Mutating a minibinder against holo-[acyl-carrier-protein] synthase

The target, holo-[acyl-carrier-protein] synthase from Epsilonproteobacteria: MIGIDIVSISRISKIYTKFGDKFLDKILSGNEQNSVLNLNYNLKLERLAGIYAAKEAFAKALGVGISADFGFLDVEILKNDRGAPFLEIAPCIIKKFNIKNADVSITHDGGFAISAVILEMSKF

The starting 79-residue binder: DEDEDEEEEERERIQKTFERIIKIMFGPDGSFNEKAYWKLYYKFRKNPPDPLLLKALKAILRVVRRRRRRRRRRRRRRR

In silico complex, binder last:
Amino acid sequence: MIGIDIVSISRISKIYTKFGDKFLDKILSGNEQNSVLNLNYNLKLERLAGIYAAKEAFAKALGVGISADFGFLDVEILKNDRGAPFLEIAPCIIKKFNIKNADVSITHDGGFAISAVILEMSKF
Amino acid sequence: DEDEDEEEEERERIQKTFERIIKIMFGPDGSFNEKAYWKLYYKFRKNPPDPLLLKALKAILRVVRRRRRRRRRRRRRRR
């Protein structure tokens, strides 16, 4: 199953300017907030937009969207030692949807962030 | 404002286009149609397209390739 989402960086900028840390608390875990803490403002906005798009893409790949069944804090988008994005999924979500594996790709262009997520389900 | 509305309309149009393309590139079982992917990629590259379209196609290919590598590693480890 696959999902893709495209997010305006300028829209993220407006939301972040208006709501500040309340916005971050709604969409980012503590680990994710730490990962953007020391970035300059433009890089922070790009990263926020990429993470937001990745979580939306994940929810689309599940077939439920951001909803009562799956929220922004149910998955973390982090970077490994090589700077590549990866997913950490809440254990209750893995069980609920029988998730075997997940992969993410994040890119930016033309004032947008673009994220793709592919899921493999365990099946029994 | 008007610029915000136009940008959101463009984003929505592109988003819906990719949701349709995903149905072409992936079978009901999640199998990837690589031939359809490359046909579409070269069609877009040939006609100067919206750069977002090519970037999104590349993002899709990256996750497909990671899934392929993982499946190959699992086969090797079982040997």

The binder lays its first and third helices across a site made mostly of target strands. The target's Ile2, Ile4, Ile6, Phe112, Ile114, Ala116 and Ile118 form a hydrophobic surface, bordered by charged residues including Lys14, Lys60, Lys100, Asp103, Asp109 and Glu120. Every structure and binding effect described here is computed, not measured. Each trial mutates the baseline, the best design so far.

Trial 1. R74W replaces an arginine in the binder's third helix that rests against the target's Lys100, positive beside positive. Introducing it is predicted to preserve affinity. Trp74 makes no lasting target contact, while the binder's Arg70 gains a salt bridge to Glu120. Any relief from charge repulsion appears to matter little, and the baseline stays.

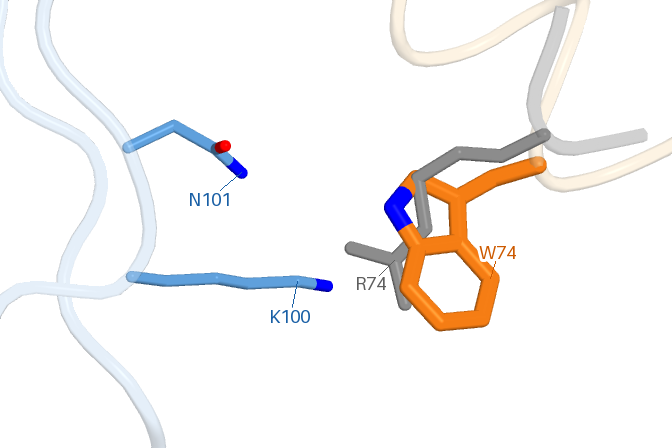
R74W near the target's Lys100 and Asn101, with the old side chain gray, the new one orange and target residues blue. Each close-up shows one of several predicted models, with close polar atoms joined by dashes; a bond that most other predictions lack is treated as absent in the text.

Trial 2. R71H changes a third-helix arginine that forms a salt bridge with the target's Glu120. Per the model, recognition probably stays intact. His71 hydrogen-bonds to Glu120 and lies against it, and the binder's Arg70 picks up a salt bridge there, which may compensate. The mutation is not kept.

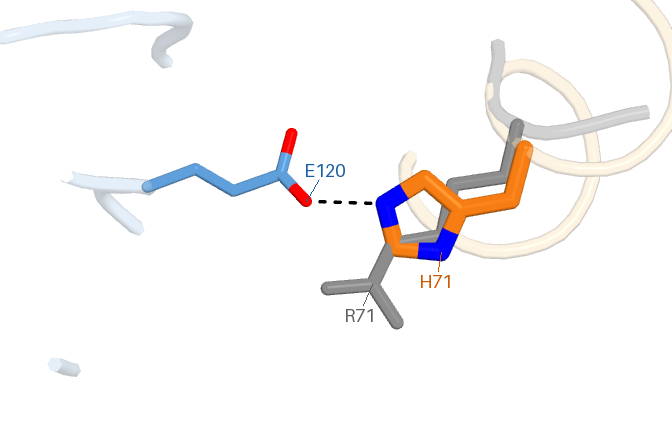
R71H beside the target's Glu120.

Trial 3. A56G removes a third-helix methyl group that only grazes the target's Ile4 and Ile114. Predicted binding goes up, and Gly56 joins the baseline. It brushes the same residues, so the contacts don't explain the gain. Glycine usually destabilizes a helix, but here it might let the helix settle more comfortably against the strands.

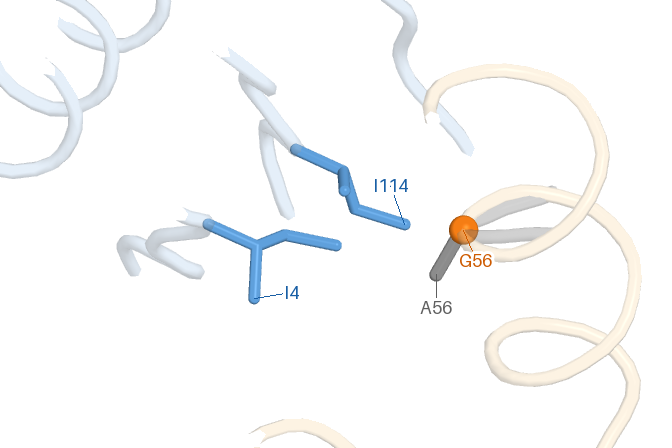
A56G with the target's Ile4 and Ile114.

Trial 4. R66Y swaps a third-helix arginine lying against the target's Asp103. The binder is expected to retain its affinity, so the baseline stands. Tyr66 also rests on Asp103, though the binder's Val63 loses touch with that residue. A positive charge seems optional here.

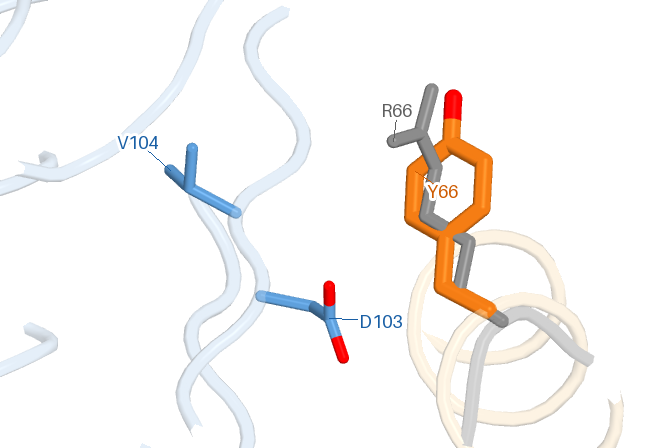
R66Y near the target's Asp103 and Val104.

Trial 5. I14M alters a first-helix isoleucine that presses on the target's Ile6. The model suggests recognition is about the same, and Ile14 stays. Met14 hardly reaches Ile6, a loss perhaps tolerated because other binder residues also cover that side chain.

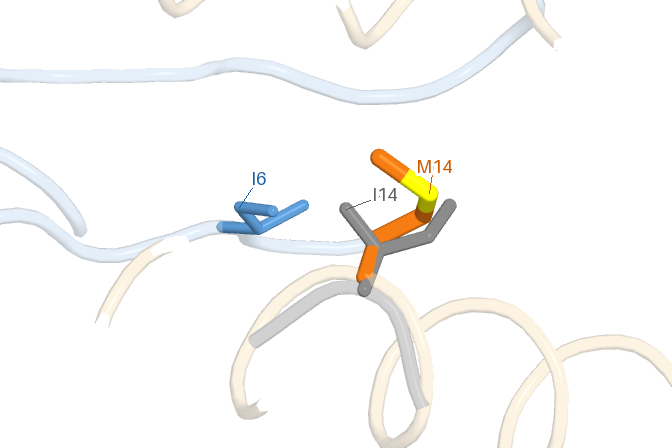
I14M beside the target's Ile6.

Trial 6. P51R replaces a proline early in the third helix, in faint contact with the target's Asp109. Computed binding moves upward, and Arg51 joins Gly56 in the baseline. The arginine forms a salt bridge with Asp109. The binder's Gln15 and Leu52 also gain packing on Ile6, and its Phe18 on Ile114. The benefit could come from the charge pair, or from a better seating of the helices once the rigid proline is gone.

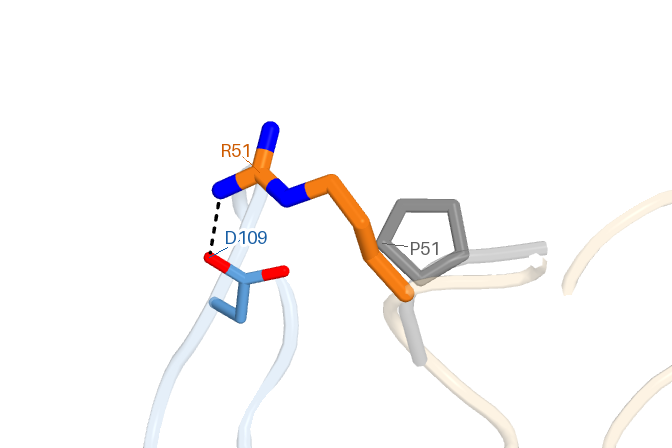
P51R beside the target's Asp109.

Trial 7. A59F enlarges a third-helix alanine that lightly touches the target's Ser105 and Ala116. Predicted affinity falls sharply, and the mutation is dropped. Phe59 lies against Ile106 and Thr107, and the binder's Lys55 gains a hydrogen bond to the His108 backbone. However, the binder's Gln15 and Leu52 come away from Ile6, and its Arg62 from Ser105. The ring is probably too large for the gap and shifts the binder.

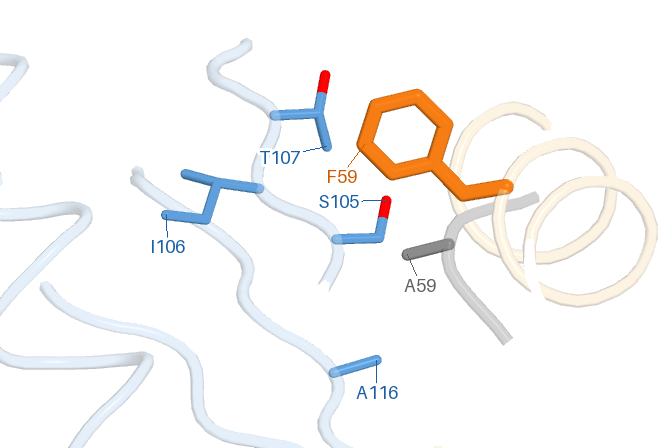
A59F among the target's Ser105, Ile106, Thr107 and Ala116.

Trial 8. V64I lengthens a third-helix valine that skims the target's Ile118. In the model, recognition is essentially unaffected. Ile64 makes equally marginal contact, so the added carbon seems to bury little new surface. The baseline keeps valine.

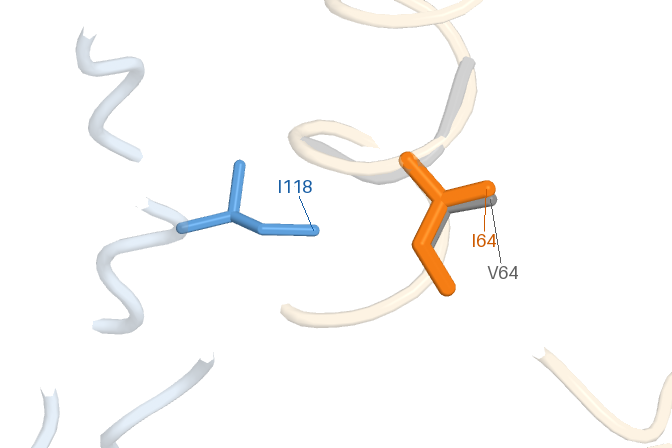
V64I near the target's Ile118.

Trial 9. A59V returns to the binder's alanine beside the target's Ser105 and Ala116. Predicted binding holds level. Val59 nestles against Ser105, Ile106, Thr107 and Ala116, and the binder's Ile60 reaches Ile2. The gap apparently accepts a small branched side chain far more easily than a ring, but the extra contacts bring no clear gain. Ala59 stays.

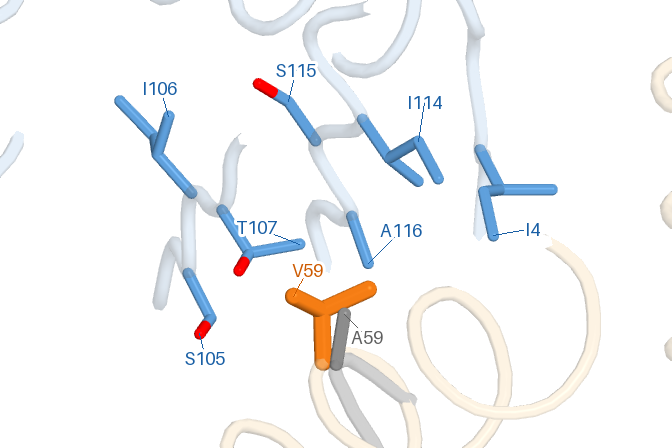
A59V with target residues including Ser105, Ile106, Thr107 and Ala116.

Trial 10. R70F removes a third-helix arginine that leans on the target's Asn101 and forms a salt bridge with Asp103. Introducing it leaves modelled affinity about where it was, and the baseline is unchanged. Phe70 only brushes Asn101, but the binder's Arg66 takes over the bridge to Asp103. Neighboring arginines seem able to cover for each other along this edge.

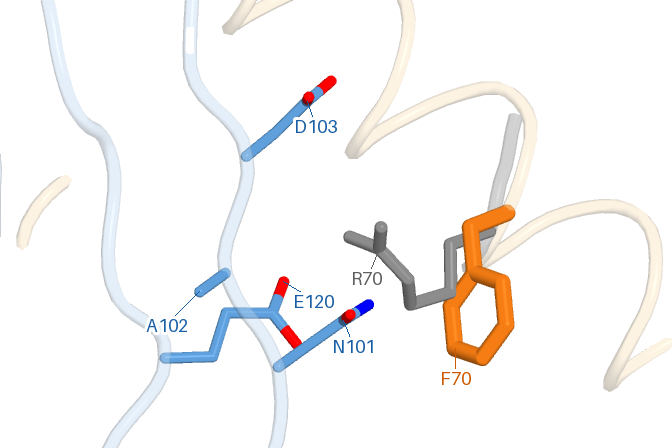
R70F near the target's Asn101, Ala102, Asp103 and Glu120.

Trial 11. F18A strips a first-helix ring that sits on the target's Ile4, Ile6 and Ile114. Per the model, this probably impairs recognition, so Phe18 stays. Ala18 reaches only Ile4, while the binder's Leu52 loses contact with Asp109 and its Lys55 with Thr107. The ring likely fills hydrophobic space that a methyl group cannot, and may help position the third helix.

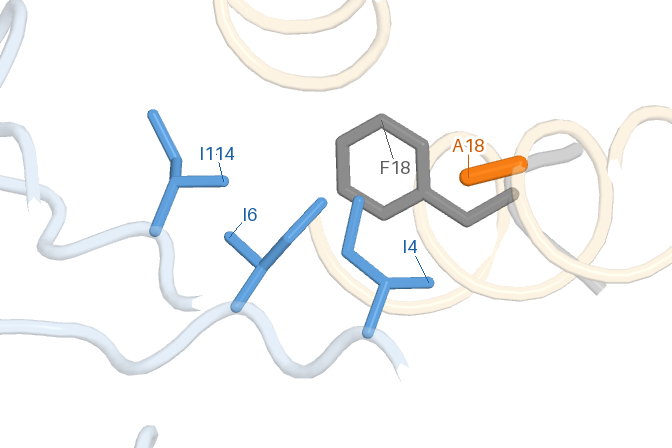
F18A with the target's Ile4, Ile6 and Ile114.

Trial 12. R11F replaces a first-helix arginine that lies along the target's Ile6 and Phe112. Computed binding drops steeply, and the mutation is discarded. Phe11 keeps both contacts and adds Val7, but the binder's Glu7 loses its hydrogen bonds to Ser8 and Ser10 and its packing on Phe112. Arginine's flexible stem can cover a hydrophobic surface while its tip stays in water, whereas the rigid ring may push this end of the helix out of place.

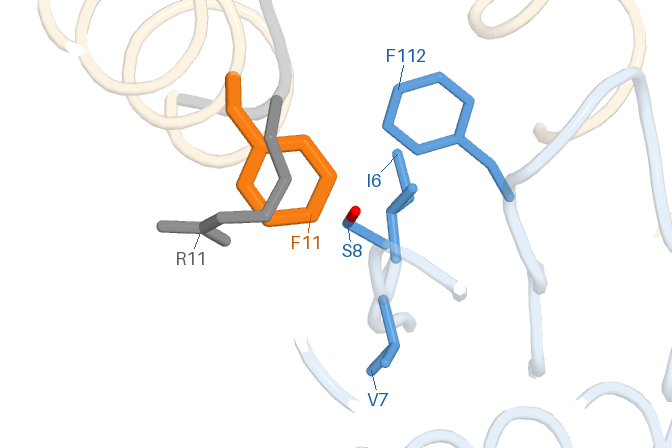
R11F among the target's Ile6, Val7, Ser8 and Phe112.

Trial 13. R51F exchanges the binder arginine that forms a salt bridge with the target's Asp109. Affinity is predicted to be much the same, and Arg51 remains. Phe51 scarcely touches Asp109, so the bridge looks dispensable. The gain in trial 6 may therefore owe more to removing proline than to adding charge.

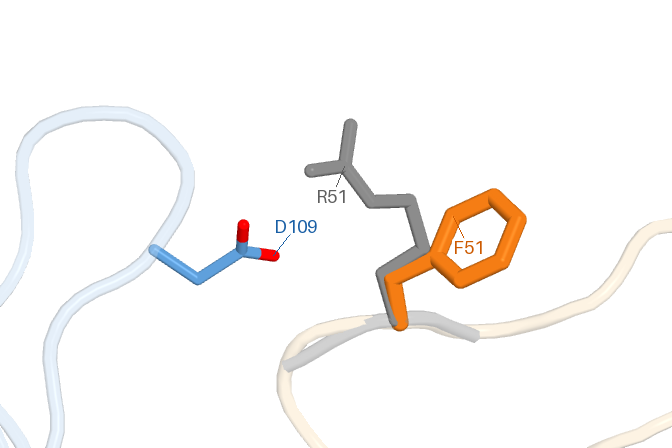
R51F beside the target's Asp109.

Trial 14. L52M changes a third-helix leucine resting on the target's Ile6, Asp109 and Phe112. The model indicates that recognition probably survives intact. Met52 gives up Ile6 but holds the others, suggesting that a flexible hydrophobic side chain of similar size suffices. The baseline keeps leucine.

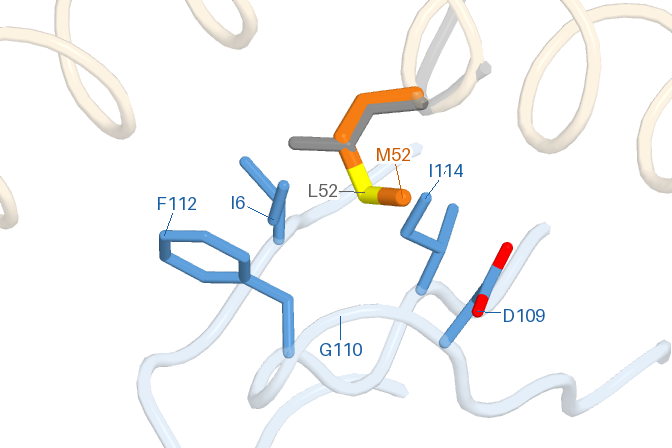
L52M with the target's Ile6, Asp109, Gly110, Phe112 and Ile114.

Trial 15. G30Y puts a ring on a binder loop glycine that has no persistent target contact. Predicted binding goes down, and Gly30 stays. Tyr30 reaches the target's Met1, the binder's Arg51 and Ile60 gain packing on Asp109 and Ile2, respectively, and its Leu52 slips off Ile6. These shifts don't clearly explain the decline. The loop may need a backbone shape that glycine adopts more easily.

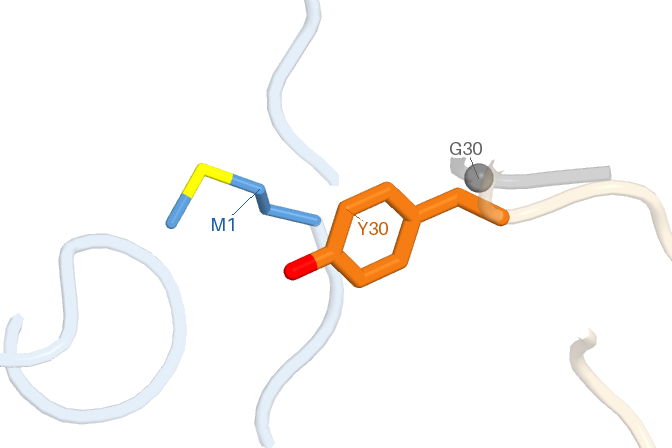
G30Y near the target's Met1.

Trial 16. I22V shortens a first-helix isoleucine that covers the target's Ile2 and Ile4. Introducing it is expected to maintain affinity, so it is not carried forward. Val22 keeps Ile2 but loses Ile4, and the binder's Glu10 gains contact with Phe112. The binder's Phe18 and Ile60 may cover Ile4 well enough.

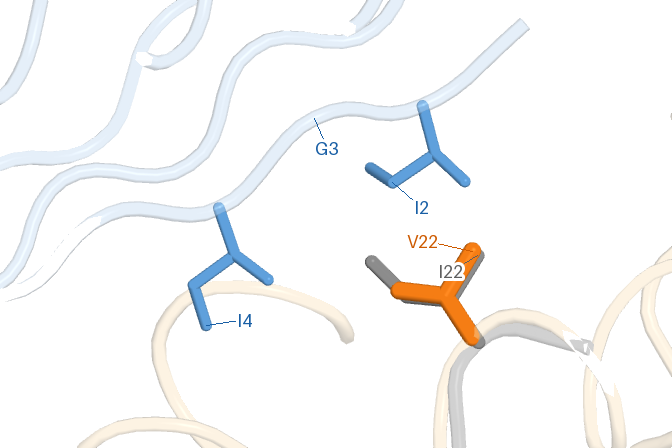
I22V with the target's Ile2, Gly3 and Ile4.

The best design overall is A56G+P51R, with better predicted binding than the start and a confidently modelled interface: DEDEDEEEEERERIQKTFERIIKIMFGPDGSFNEKAYWKLYYKFRKNPPDRLLLKGLKAILRVVRRRRRRRRRRRRRRR

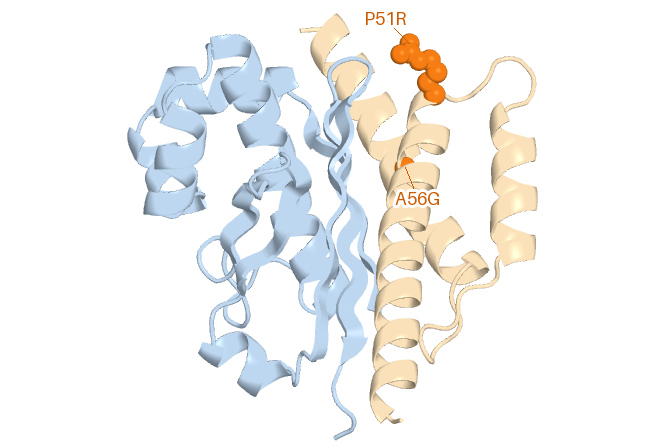
The final complex, with the target pale blue, the binder pale orange and the mutated positions as orange spheres.

The predictions favor a binder that covers the target's hydrophobic strands without crowding them. Binder position 18 wants a large hydrophobic side chain, such as phenylalanine, over Ile4, Ile6 and Ile114. Positions 14, 22 and 52 tolerate conservative hydrophobic swaps. Where the third helix crosses the strands, the model favors glycine at 56 and alanine or valine at 59. Position 51 does better with arginine than proline, though phenylalanine serves about as well.

At the polar border, the predictions favor keeping the binder's Arg11, along with Glu7's hydrogen bonds to the target's Ser8 and Ser10. The binder's arginines at 66, 70, 71 and 74 each look replaceable when changed singly. The model argues against phenylalanine at 11 or 59, alanine at 18 and tyrosine at loop position 30. A ring that gains contacts of its own can still lower predicted binding, probably by disturbing the fit around it.